Researcher: The surface to cover on DNA protection during starvation protein from Porphyromonas gingivalis spans two helical stretches and their adjoining loops.

The target is: MKKILEVTGLKEQQVAPVVKGLSGLLADLQVYYSNLRGFHWNIRGAEFFVLHEQYEKMYDDLAGKIDEVAERILQLGGKPENRFSEYLKVAEVKEEHELVCAASTLKNVTDTLQIIMAKERAIAEVAGEAGDEVTVDLMIGFLSGQEKLVWMLSAYATK

The starting minibinder is: NRRRRLEQQLLVLKFLLRLTPEYAKEKRENNAGDEEKRAEIAAEAAEEMAEITEQIAEVEEELAQ

Computed backbone of the complex, before any changes:
């Protein structure tokens, strides 16, 4: 079978760090996704209607990003992980539990986005060095949306 | 645009500084009866608030230029 990288013109040795970075990002996104679902279920208080809907929209969007990351790993000749126990071994994002307040869940989301955006910038750097402009573009697209989200959340909470 | 980026960074840092005690408060309430965990939560929050305060000061100094 002809290797996908021979067809796309990328070198396996050069994209190996990109695959590793994306694999770590996949783990972080999965933990983040699970945390957002918990926030959506359990959020209470005066901001319930806004945040209940907001957190659902966020994890729906995130599901698409998780799929894009897993599929990019495959396109680069890697193997995406699907075992949650393995995600927990490498993820920098931590599982969160029992938060029900607007302030605490917004803090967790913002901290999580900081971790994720830092990883995406690092991936974009190594992808650029590998000539992997498609992965660079993917990371820039994620960053663009996440930077906008952080700004919107900070403006919302300032009221 | 340098000024605008710094002002946006400052907005986010001040946002995080305000939220950190609320996060720690809820985490401590969820760990009633576990004094070691409650102390860890308080210590982590204090360290994070100190780091954010230092970052705010750095951004404010750069904006004054």

How do they meet?

Modeller: All structures and outcomes here are computed predictions, not measurements, and real binding may differ. The binder has 65 residues, so every higher number belongs to the target. Its first helix lays V12, F15, L16 and L19 against the target helices, while Y23, E26, K27 and N30 reach the loop from E96 to C101. On its second helix, E48 pairs with K107. This design is the initial baseline.

Researcher: What does F15→L do?

Modeller: Predicted affinity rises sharply, and this candidate becomes the baseline. Leucine keeps the packing against T110, L153 and S154 but gives up A157, while binder Q8 and L11 now reach E147 and V150. The smaller side chain may let the helix settle closer.

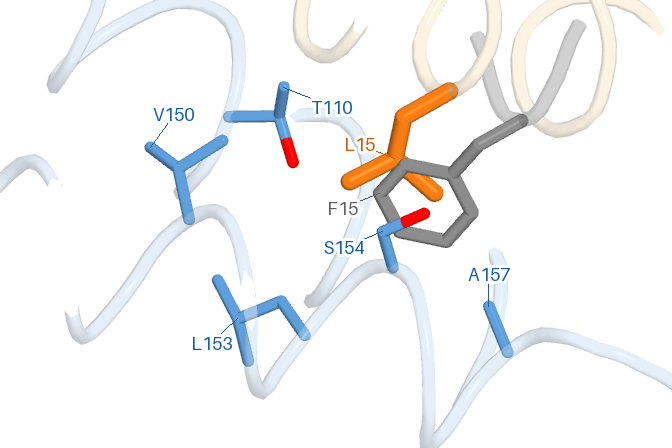
F15→L beside target T110, L153 and S154, with the old side chain gray, the new orange and target residues blue. Only one of the repeated predictions is pictured each time, with dashes for its possible hydrogen bonds; a bond that most other predictions lack is treated as absent in the text.

Researcher: And R5→Y/L15→Y/E48→Q?

Modeller: That scores below the baseline. Y5 removes a like-charge encounter with R121 and Y15 hydrogen-bonds to T110, but Q48 reduces the K107 salt bridge to a hydrogen bond. Binder Q8, L11 and V12 also lose contacts, possibly because position 15 is bulky again.

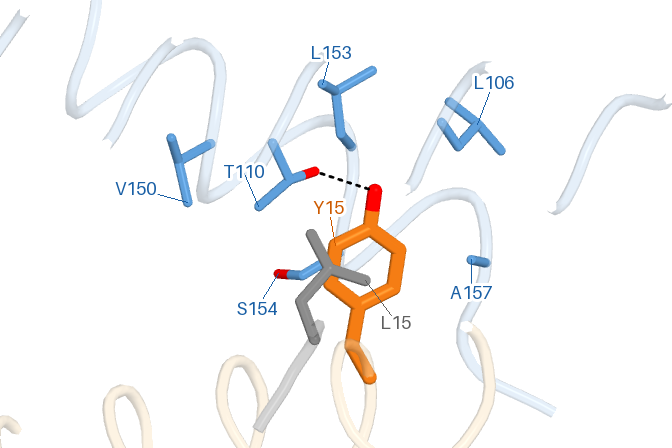
L15→Y among target T110, L153, S154 and A157.

Researcher: What about L13→R?

Modeller: It is predicted to be neutral and is not kept. Either side chain only grazes Q114.

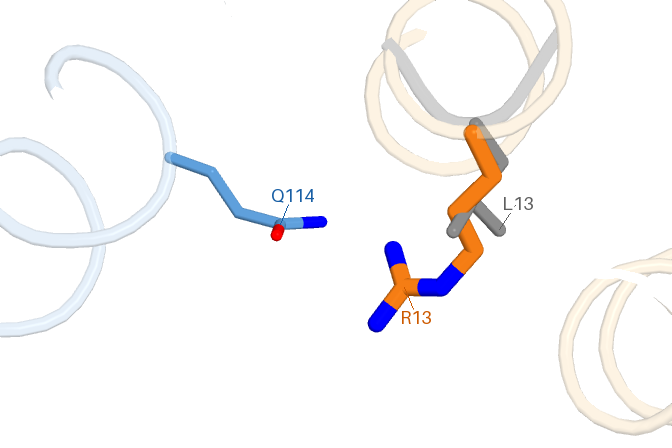
L13→R near target Q114.

Researcher: How does V12→A/L16→E/R18→K fare?

Modeller: Predicted affinity falls steeply. Alanine loses most of valine's packing on Q114 and V150, and E16 leaves K107 while placing a negative charge beside D111. Either could be costly, whereas K18 preserves the hydrogen bond to the A157 backbone.

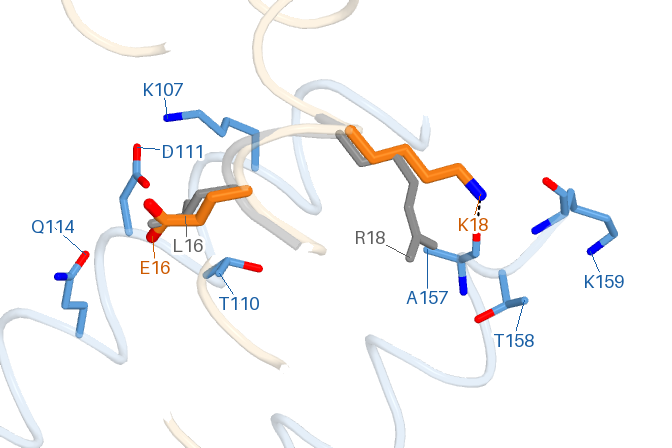
L16→E/R18→K with target K107, T110, D111 and A157.

Researcher: What happens with L19→I?

Modeller: This is expected to be a much weaker binder. Leucine rests on A103, L106 and K107, but the isoleucine candidate cannot be placed reliably. Branching next to the backbone may fit this spot poorly.

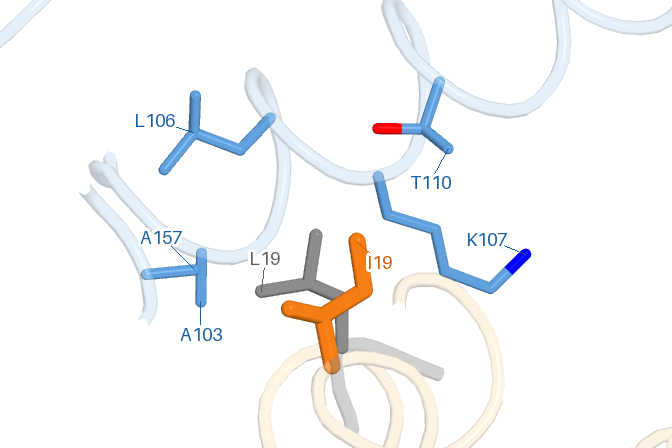
L19→I beside target A103, L106 and K107.

Researcher: And L19→F?

Modeller: It scores level with the baseline, so leucine stays. The ring keeps the same partners and adds A157, without evident benefit.

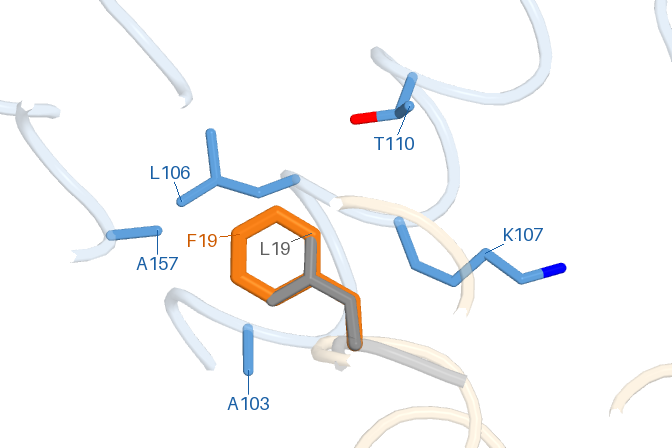
L19→F beside target A103, L106, K107 and A157.

Researcher: What about Q8→N/L19→F?

Modeller: The pair is predicted to be beneficial and is carried forward. Where glutamine only packed against E147, the shorter asparagine also hydrogen-bonds to its backbone and touches V150. F19 again adds A157. Since F19 alone is neutral, the gain probably comes from N8 or the combination.

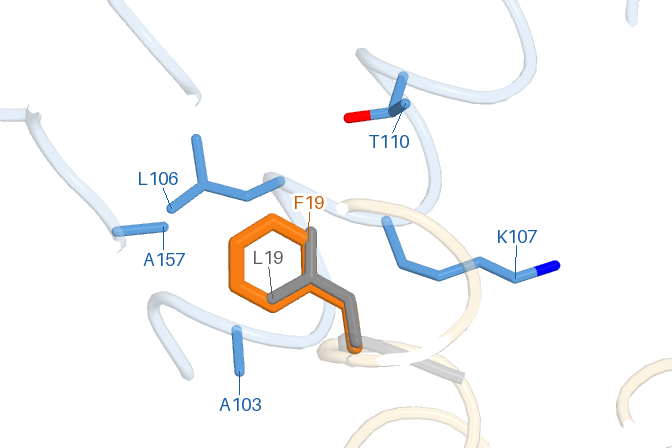
L19→F with target A103, L106, K107 and A157.

Researcher: How about N8→Q/V12→F/L16→M?

Modeller: It scores far below the baseline, with no dependable binding arrangement. It removes the asparagine bonded to E147, replaces the leucine against T110 and D111, and puts a ring where valine meets Q114 and V150. Crowding is plausible, but no single change can be blamed.

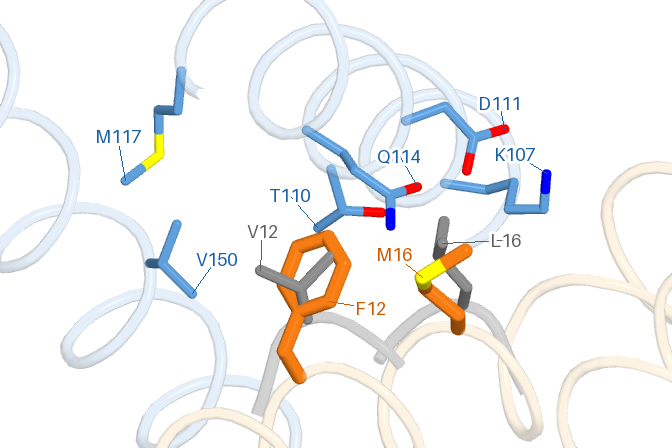
V12→F/L16→M among target T110, D111, Q114 and V150.

Researcher: What does E22→L/Y23→D/E26→Y do?

Modeller: Predicted affinity falls a long way. L22 retains A103 but loses a backbone hydrogen bond to S104. D23 bonds to S104 yet no longer reaches E96 or L99. Y26 lies against the loop without glutamate's hydrogen bonds to S104 and the V100 and C101 backbone. Dismantling this network probably hurts, and the distant bond from N8 to E147 disappears too.

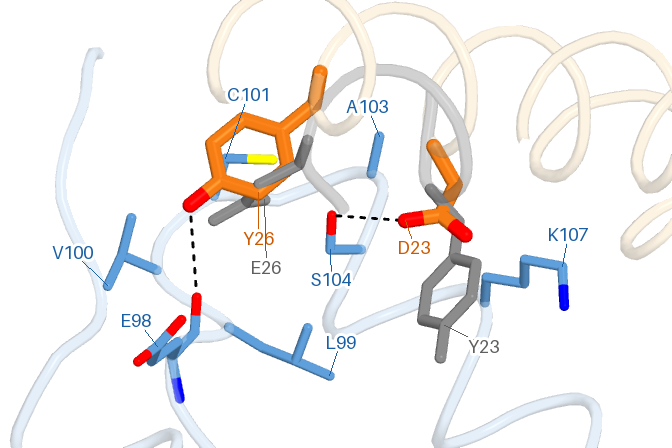
Y23→D/E26→Y with target L99, V100, C101 and S104.

Researcher: And K27→H?

Modeller: The change is predicted to be deleterious. It trades a salt bridge with E96 for packing against L99, suggesting that the charge pair is worth more.

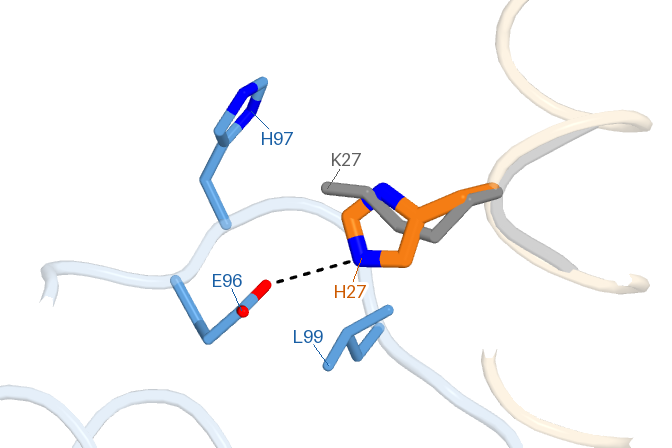
K27→H near target E96 and L99.

Researcher: What about L13→R/E22→D?

Modeller: Predicted affinity holds steady, and the baseline stands. R13 only brushes Q114, while D22 keeps A103 and loses the backbone bond to S104 at no apparent cost.

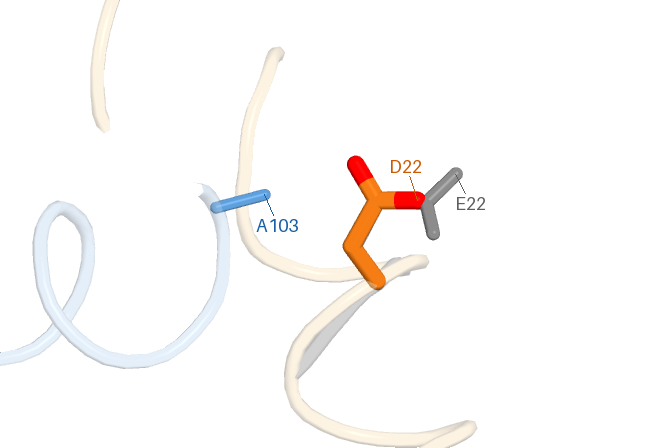
E22→D beside target A103.

Researcher: How does F19→M fare?

Modeller: A much weaker binder is expected. Methionine holds L106 and K107 but loses A103 and A157. Leucine also manages without A157, so losing A103, or methionine's greater flexibility, is the likelier cause.

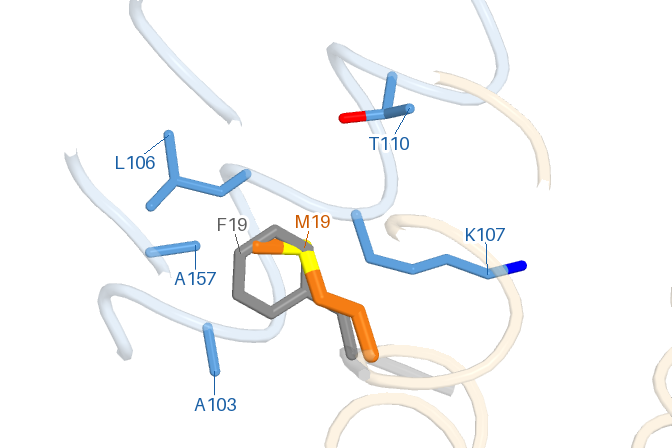
F19→M among target A103, L106, K107 and A157.

Researcher: And R18→F/T20→S?

Modeller: This candidate scores below the baseline. F18 leans on A157 more than arginine does, but serine, lacking threonine's methyl group, nearly lets go of K107. Binder F19 loses A157, and N8 exchanges its E147 hydrogen bond and V150 contact for a bond to R121. The losses apparently outweigh the gains.

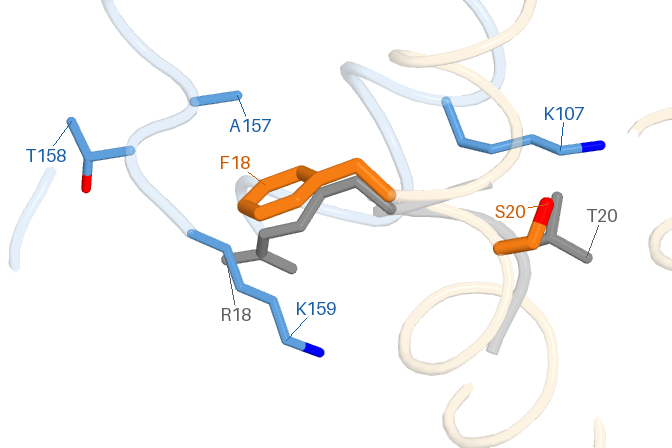
R18→F/T20→S with target K107 and A157.

Researcher: What happens with F19→H/E26→N/K27→R?

Modeller: Together they are predicted to be strongly deleterious, and the binder's placement becomes uncertain. Histidine brings polarity to the A103 and L106 patch, asparagine may be too short for glutamate's loop bonds, and arginine reshapes the partner of E96. Their effects cannot be separated.

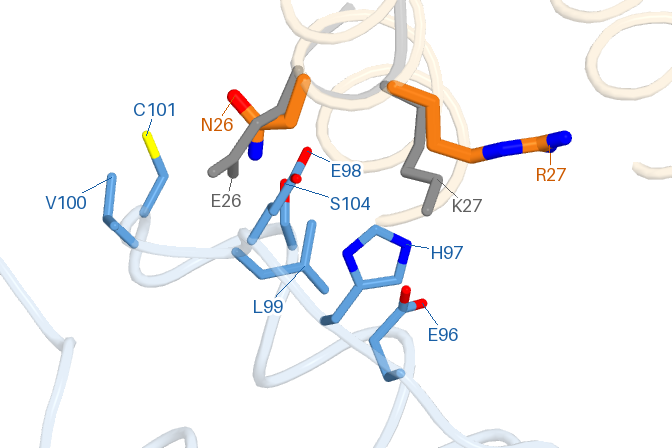
E26→N/K27→R laid onto the earlier design's pose, with target E96, V100, C101 and S104.

Researcher: What about E22→D alone?

Modeller: It is predicted to be neutral and is left out. The A103 contact and backbone bond to S104 both persist, though binder T20 slips off K107.

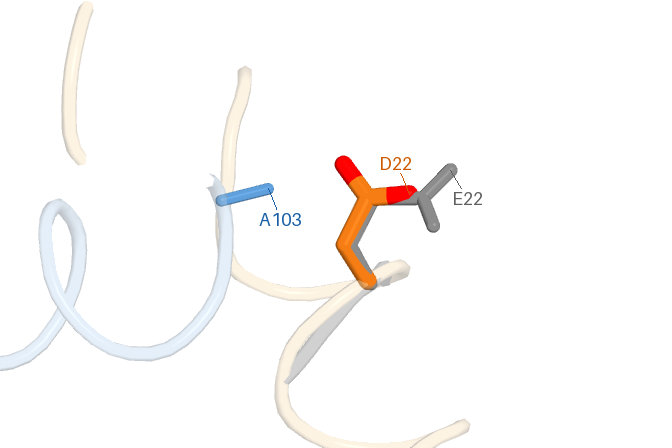
E22→D next to target A103.

Researcher: And L13→R/L16→R/A46→E?

Modeller: Predicted affinity rises, and all three are kept. R16 preserves leucine's packing on T110 and D111, adding a salt bridge to D111 and a hydrogen bond to Q114, despite the positive K107 nearby. R13 now rests against Q114, and F19 shifts from A157 to T110. Position 46, on the second helix, makes no lasting target contact either way. R16 looks the likeliest contributor, though no candidate isolates it.

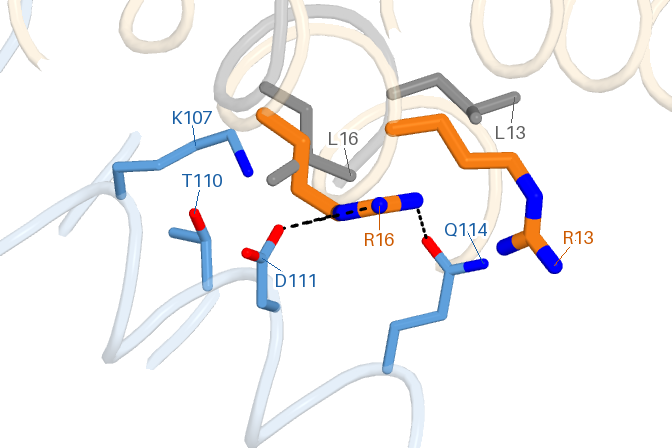
L13→R/L16→R with target K107, T110, D111 and Q114.

Researcher: Which design comes out best overall?

Modeller: The one carrying Q8→N/L13→R/F15→L/L16→R/L19→F/A46→E, which scores far above the start and has a confidently predicted interface.

Its sequence is: NRRRRLENQLLVRKLRLRFTPEYAKEKRENNAGDEEKRAEIAAEAEEEMAEITEQIAEVEEELAQ

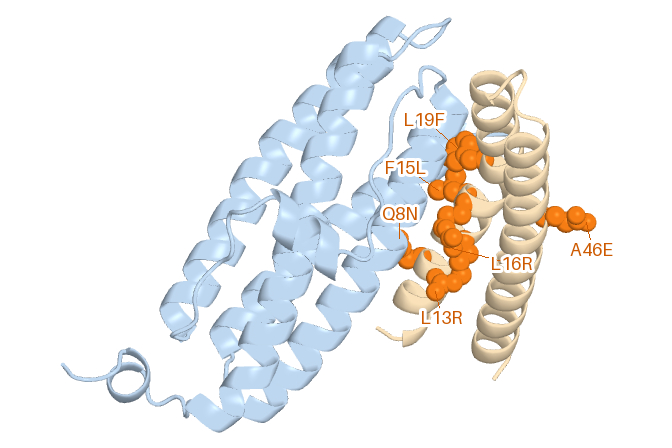
The whole final complex, with the target pale blue, the binder pale orange and side chains that differ from the start as orange spheres.

Researcher: So what does this target want from a binder?

Modeller: The predictions favor a helix with carefully sized nonpolar side chains at its center: leucine over phenylalanine at 15, leucine or phenylalanine at 19, and probably valine at 12. Around these they favor polar partners, including lysine at 27 for target E96. Combined changes also support, less certainly, asparagine at 8 for the E147 backbone, arginine at 16 for D111 and Q114, tyrosine at 23 and glutamate at 26 for the loop, and glutamate at 48 for K107. Position 13 accepts leucine or arginine, and 22 either acidic residue.

They disfavor isoleucine or methionine at 19 and histidine at 27. More tentatively, they argue against resizing position 12, putting a negative charge at 16, or giving up the hydrogen bonds to the target's loop.